Q: What surface does this minibinder cover on its target, a DUF6973 domain-containing protein from Nocardioides?

Target: MPLHVARLYRAARGAGASRRAALDALLVSALALLRSATGVAERPGLRNACRHFAWQACLTARHGEDLASAVAEEQERGSTRAEDSAVDRHNNGVGRRYGELHAEALRAMPVRRAVTLLCDAALPMWRSGELQVVAPVRHRHR

Starting binder: QLVEAIIEFADFIDELDEEELDEFYEYLKEFKEYEFKYDDDDDEEFDEFFDYLGFALKKKRKKLK

Predicted complex (target, then binder):
């Protein structure tokens, strides 16, 4: 799923974020995208779940749930696959709850390390049923 | 992913006025200073991305000045 930088910036600003908080949200978004692409399990669906989880956990820890939710909904607004958006919205919510619970610890480390730790946590969280991945196509087409 | 992120940030930087460029440039400096001070985890892809942002912002600021 592409990163919509200008749209995310405007969504953060519209939700009341300072310019610096909105810029930080963009940098966090890029880090989550890059880390999930290179450092996470070989399963593409789990990689996407990791991206959304780590992204939203970091944003919530650094900026609060309202800002994290506003940028997440803008990211999903242009999606053409409803099933993928439902999975993404679920994983975003899991990330926000995790980030709220662990905010102090996440803020106490460099964001690069926080994103890495969160991406590494995605596998056990998927195994526990907390994160979701998109279901495979089940039947033939005409 | 790196190329996709670079393209999106390039488009965003092109839309910024001088005040917004100055603020982004200053914030990026603070962000990088914190990241390098506490954690020397060399991730080449992160380093490449942040080097690009610094270069793009510096170049655009000179053009507007």
């Amino acid at each position: 799923m592409p990163l919509h930088v200008a749209r995310l910036y405007r969504a953060a600003r519209g939700a009341g974020a300072s310019r610096r908080a909105a810029l930080d949200a963009l940098l966090v978004s890029a880090l989550a995208l890059l880390r999930s692409a290179t450092g996470v399990a070989e399963r593409p669906g789990l990689r996407n779940a990791c991206r959304h989880f780590a992204w939203q956990a970091c944003l919530t820890a650094r900026h609060g749930e309202d800002l994290a939710s506003a940028v997440a909904e803008e990211q999903e607004r242009g999606s053409t696959r409803a099933e993928d958006s439902a999975v993404d919205r679920h994983n975003n919510g899991v990330g926000r709850r995790y980030g709220e619970l662990h905010a102090e610890a996440l803020r106490a480390m460099p964001v690069r390390r926080a994103v890495t730790l969160l991406c590494d946590a995605a596998l056990p969280m998927w195994r526990s049923g907390e994160l979701q991945v998109v279901a495979p196509v089940r039947h033939r087409h005409r | 992913q790196l190329v996709e992120a670079i393209i999106e940030f390039a488009d965003f930087i092109d839309e910024l006025d001088e005040e917004e460029l100055d603020e982004f440039y200053e914030y990026l400096k603070e962000f990088k200073e914190y990241e390098f001070k506490y954690d020397d985890d060399d991730d080449e892809e992160f380093d490449e991305f942040f080097d690009y942002l610094g270069f793009a912002l510096k170049k655009k600021r000179k053009k507007l000045k």

A: Its three helices cover a mostly helical, leucine-rich face bordered by arginines. Every structure and binding outcome here is a prediction from a modelled interface, not a measurement.

Q: In the binder's first helix, Phe9 rests against target Val5, Leu26, Leu27 and Ala30. Does Phe9Leu strengthen the predicted hold?

A: No, it stays roughly where it was. Leucine only grazes target Val5, but a new salt bridge from binder Glu20 to target Arg19 may compensate. The starting sequence remains the working design, which changes only when a mutation improves on it.

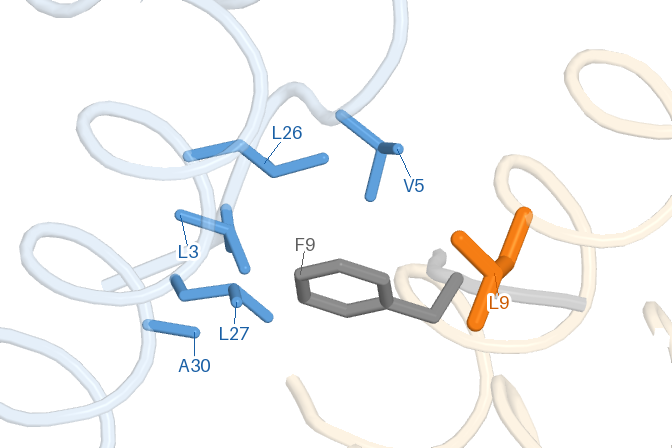
Phe9Leu, with the old side chain gray, the new one orange, and target residues including Val5, Leu26 and Leu27 blue. Throughout, dashed lines are the polar contacts of just the one model drawn; the description keeps to bonds found in a majority of the models.

Q: Binder Glu4, in the same helix, touches target Pro2. If built, would Glu4Trp beat the working design?

A: Probably not; they are predicted to be even. Tryptophan hardly reaches that proline, so its bulk seems to add little.

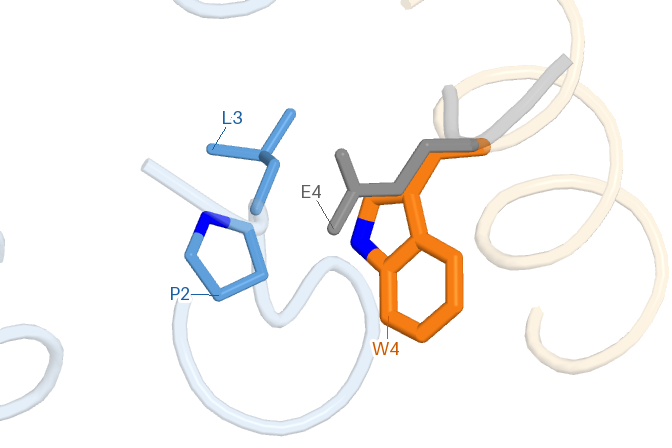
Glu4Trp beside target Pro2 and Leu3.

Q: Asp43, in a binder loop, forms a salt bridge with target Arg35. Is Asp43Glu expected to bind less or more avidly?

A: About equally. Glutamate pairs with target Arg112 instead and adds a backbone hydrogen bond to it, apparently an even trade of arginine partners.

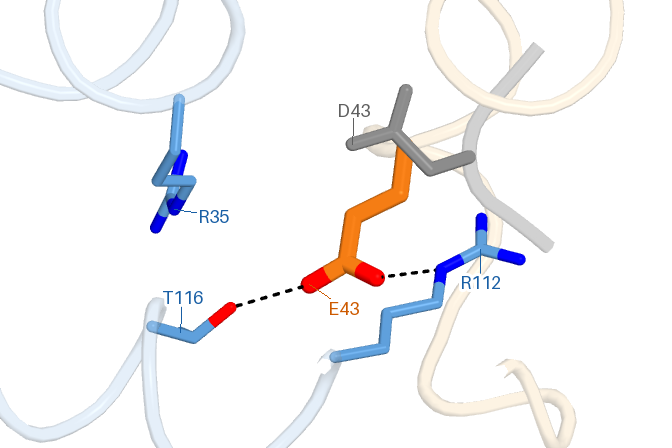
Asp43Glu with target Arg35, Arg112 and Thr116.

Q: Tyr27, in the binder's second helix, lies against target Arg20, Leu23, Asp24 and Leu27, hydrogen-bonding to the aspartate. Does Tyr27Arg strengthen or weaken the modelled complex?

A: Neither. Arginine still leans on target Arg20 despite their like charges, so its long chain may partly replace the ring.

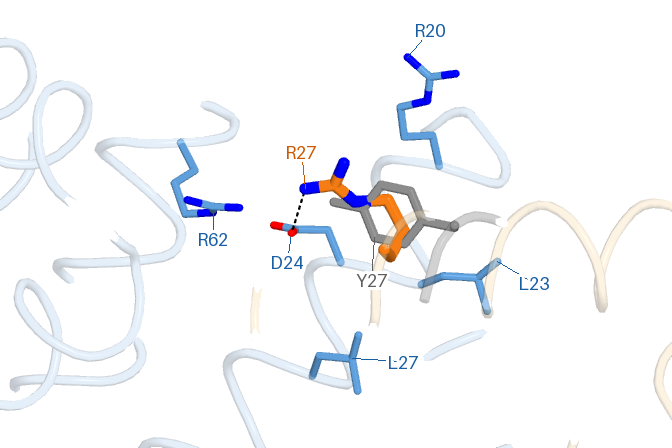
Tyr27Arg among target Arg20, Leu23, Asp24 and Leu27.

Q: Further along that helix, Glu30 makes a salt bridge with target Arg20. Does Glu30Gly tighten the hold?

A: No, predicted binding gets weaker. Glycine has no lasting contact with the target. The lost charge pair is the likely cause, and glycine may also loosen the helix.

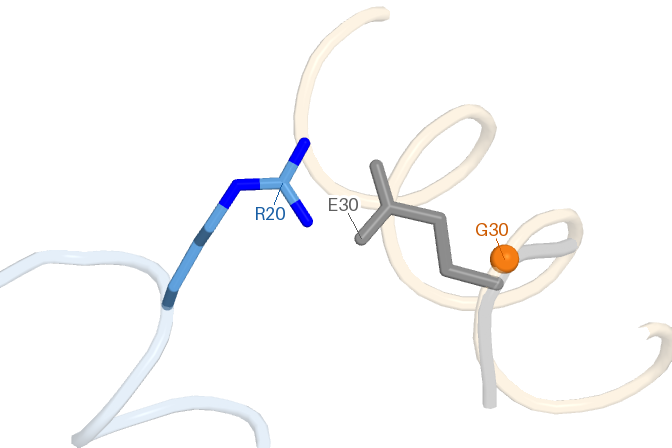
Glu30Gly opposite target Arg20.

Q: Binder Glu8, in the first helix, touches target Leu3 and Val5. Would a Glu8Asp variant outdo the working design?

A: Probably not; the prediction puts them level. Aspartate keeps touching target Leu3 and hydrogen-bonds to its backbone, perhaps offsetting the lost valine contact.

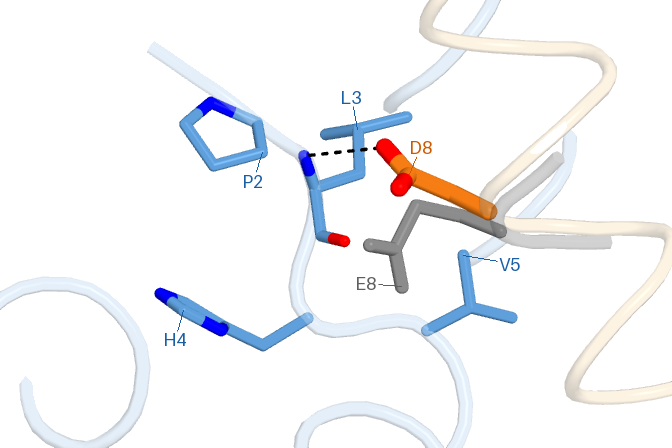
Glu8Asp near target Leu3, His4 and Val5.

Q: Back at binder Tyr27, which spans target Arg20, Leu23, Asp24 and Leu27, does Tyr27Gly bind less or more avidly?

A: Far less avidly, by prediction. The binder cannot be placed reliably, so its new contacts are unknown. Removing the side chain probably costs both packing and helix stability.

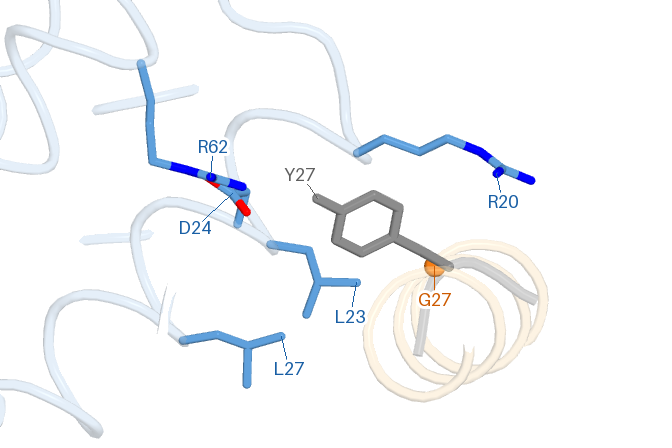
Tyr27Gly with target Arg20, Leu23, Asp24 and Leu27.

Q: Tyr27Phe removes just the hydroxyl, the group suited to bonding with target Asp24. Does that strengthen or weaken the complex?

A: Neither, as modelled. The hydrogen bond goes, but the ring covers the same four target residues, suggesting that packing matters more here.

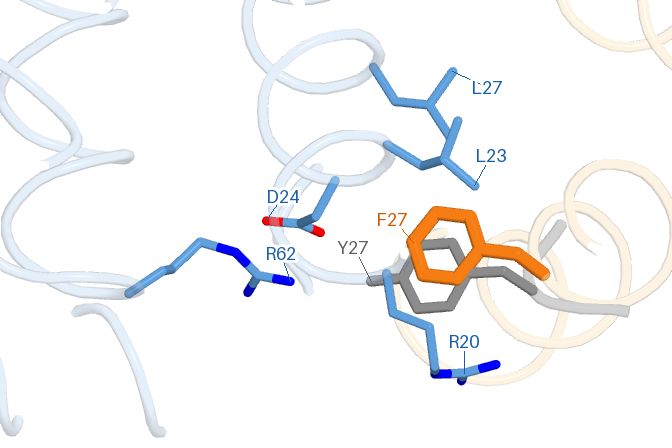
Tyr27Phe against target Arg20, Leu23, Asp24 and Leu27.

Q: Phe24, also in the binder's second helix, sits on target Leu23 and Leu27. Does Phe24Tyr improve the grip?

A: No, predicted binding gets much weaker. Tyrosine hydrogen-bonds to target Tyr9 and lies against it, Arg19 and Leu23. Target Leu27 loses contact with both this ring and binder Tyr27, and binder Phe12 leaves target Leu23. Accommodating the hydroxyl seems to disrupt the hydrophobic packing.

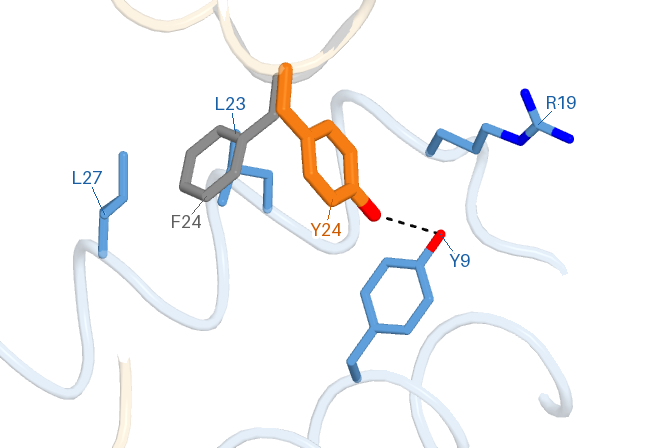
Phe24Tyr among target Tyr9, Arg19, Leu23 and Leu27.

Q: In the binder's third helix, Phe46 meets target Leu31, Leu34, Arg35 and Arg112. If built, would Phe46Leu beat the working design?

A: Most likely, yes; it is predicted to bind better. Leucine keeps all those partners, and binder Leu28 now reaches target Leu27. The smaller side chain may let the helices settle more snugly. Phe46Leu joins the working design.

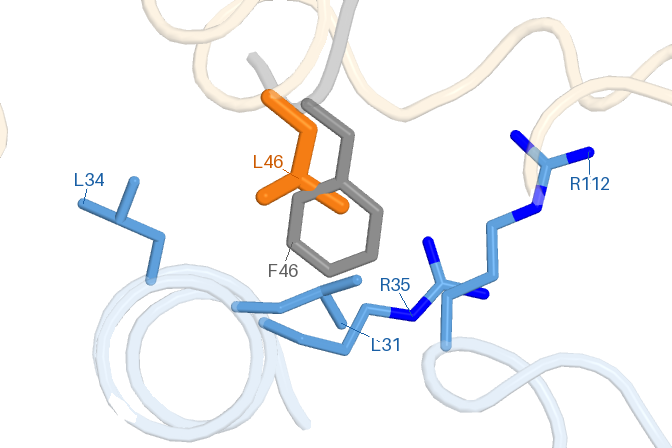
Phe46Leu with target Leu31, Leu34, Arg35 and Arg112.

Q: Binder Glu15, in the first helix, pairs with target Arg10 in the starting model but has no stable partner now. Is Glu15Tyr expected to bind less or more avidly?

A: About equally. Tyrosine finds no lasting contact either, probably because this position lies at the rim of the interface.

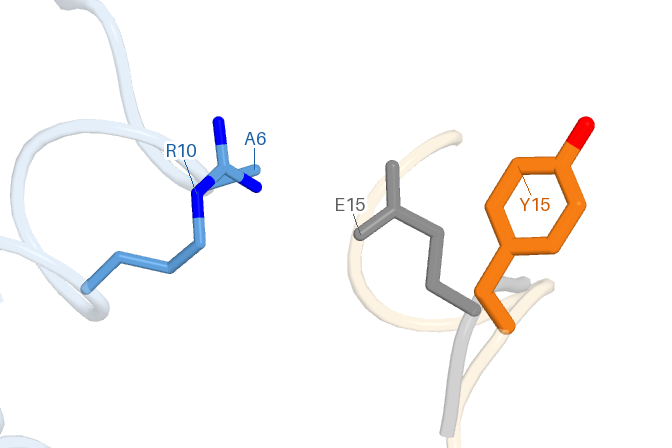
Glu15Tyr with target Ala6 and Arg10.

Q: Binder Glu8 still touches target Leu3 and Val5. With Phe46Leu in place, does Glu8Asp strengthen or weaken the complex?

A: The prediction shows neither. As in the earlier round, aspartate swaps the valine contact for a hydrogen bond to the backbone of target Leu3, seemingly of similar worth.

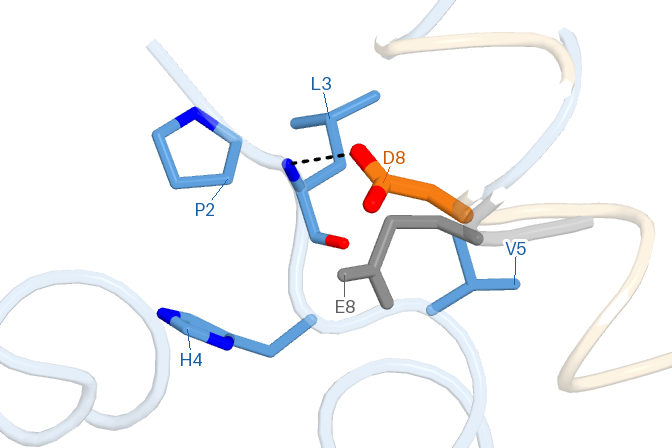
Glu8Asp beside target Pro2, Leu3, His4 and Val5.

Q: Does Glu15Phe, at that unpartnered first-helix position, strengthen the binder's hold?

A: No, computed binding hardly moves. Phenylalanine also fails to engage the target, which again suggests a peripheral site.

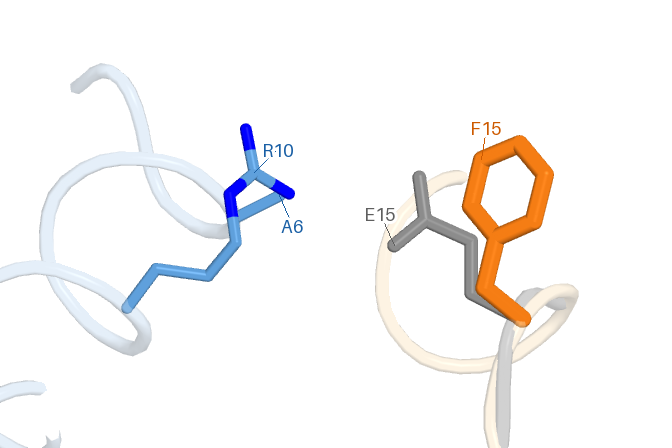
Glu15Phe with target Ala6 and Arg10.

Q: Phe31, in the binder's second helix, rests on target Leu27 and Leu31. Would a Phe31Arg variant surpass the working design?

A: Probably not; they are predicted to tie. Arginine gives up both leucines and sits near the like charge of target Arg20. Gains elsewhere, such as binder Phe9 meeting target Leu27, may compensate, but the contacts don't fully explain the tie.

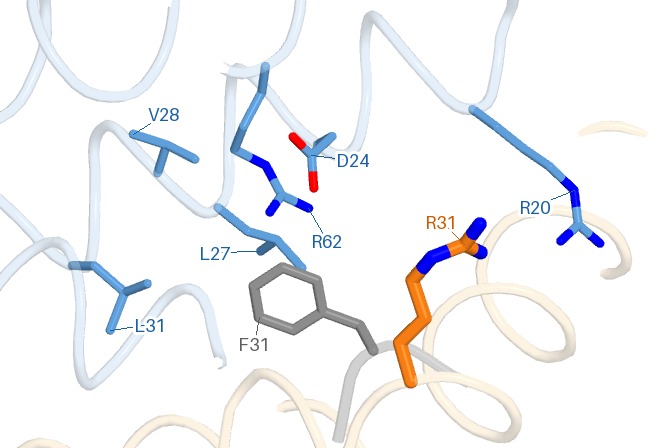
Phe31Arg among target Arg20, Leu27 and Leu31.

Q: Tyr27Asp replaces the binder ring lying across target Arg20, Leu23, Asp24 and Leu27. Is binding less or more avid?

A: It is predicted to be far less avid, and no dependable bound arrangement emerges. Aspartate is probably too short to pack as tyrosine, phenylalanine and arginine do, and target Asp24 may repel it.

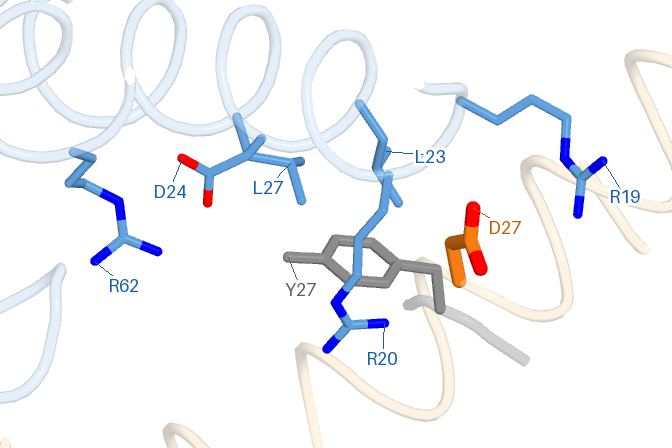
Tyr27Asp with target Arg20, Leu23, Asp24 and Leu27.

Q: Asp39, in the loop between the binder's second and third helices, only brushes target Arg112. Does Asp39Ser strengthen or weaken the modelled complex?

A: It strengthens it. Serine nestles against target Arg112 and hydrogen-bonds to it. Binder Gln1 and Asp43 gain contacts with target Ala37 and Thr38 respectively, though binder Phe31 leaves target Leu31. A small neutral residue may help this very acidic loop sit closer. The mutation is kept.

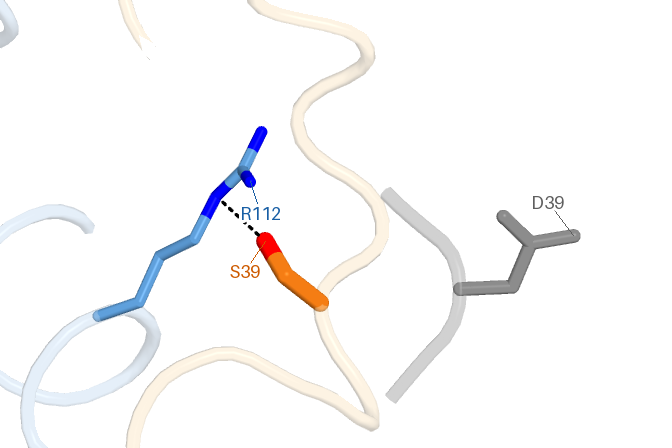
Asp39Ser beside target Arg112, with the old binder laid onto the new pose.

Q: Which design is best overall?

A: The one carrying Phe46Leu and Asp39Ser. It is predicted to bind far better than the start, and its interface is modelled with confidence.

Final binder: QLVEAIIEFADFIDELDEEELDEFYEYLKEFKEYEFKYSDDDDEELDEFFDYLGFALKKKRKKLK

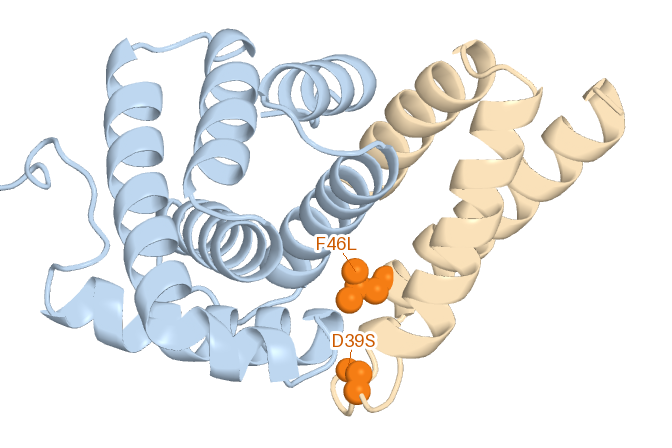
The whole final complex, with the target pale blue, the binder pale orange, and the Phe46Leu and Asp39Ser side chains as orange spheres.

Q: So what does this target want from a binder?

A: The predictions favor hydrophobic cover for its leucine-rich face, supplied by binder Phe9, Phe12, Phe24, Tyr27, Leu28, Phe31, Leu46, Phe49 and Phe50. Position 24 prefers phenylalanine to tyrosine, and 46 prefers leucine to phenylalanine. Position 27 appears to need a large side chain that reaches target Arg20, while 9 and 31 each tolerate the one substitution tried.

Around that core, they favor polar partners for the target's arginines: binder Glu30 for Arg20 and a small hydrogen-bonding Ser39 for Arg112, with further salt bridges from binder Glu23, Glu35, Asp41, Asp43 and Asp47. Aromatic rings at binder positions 4 and 15 bring no predicted gain. The changes to avoid are glycine or aspartate at 27, glycine at 30, and a hydroxyl on the ring at 24.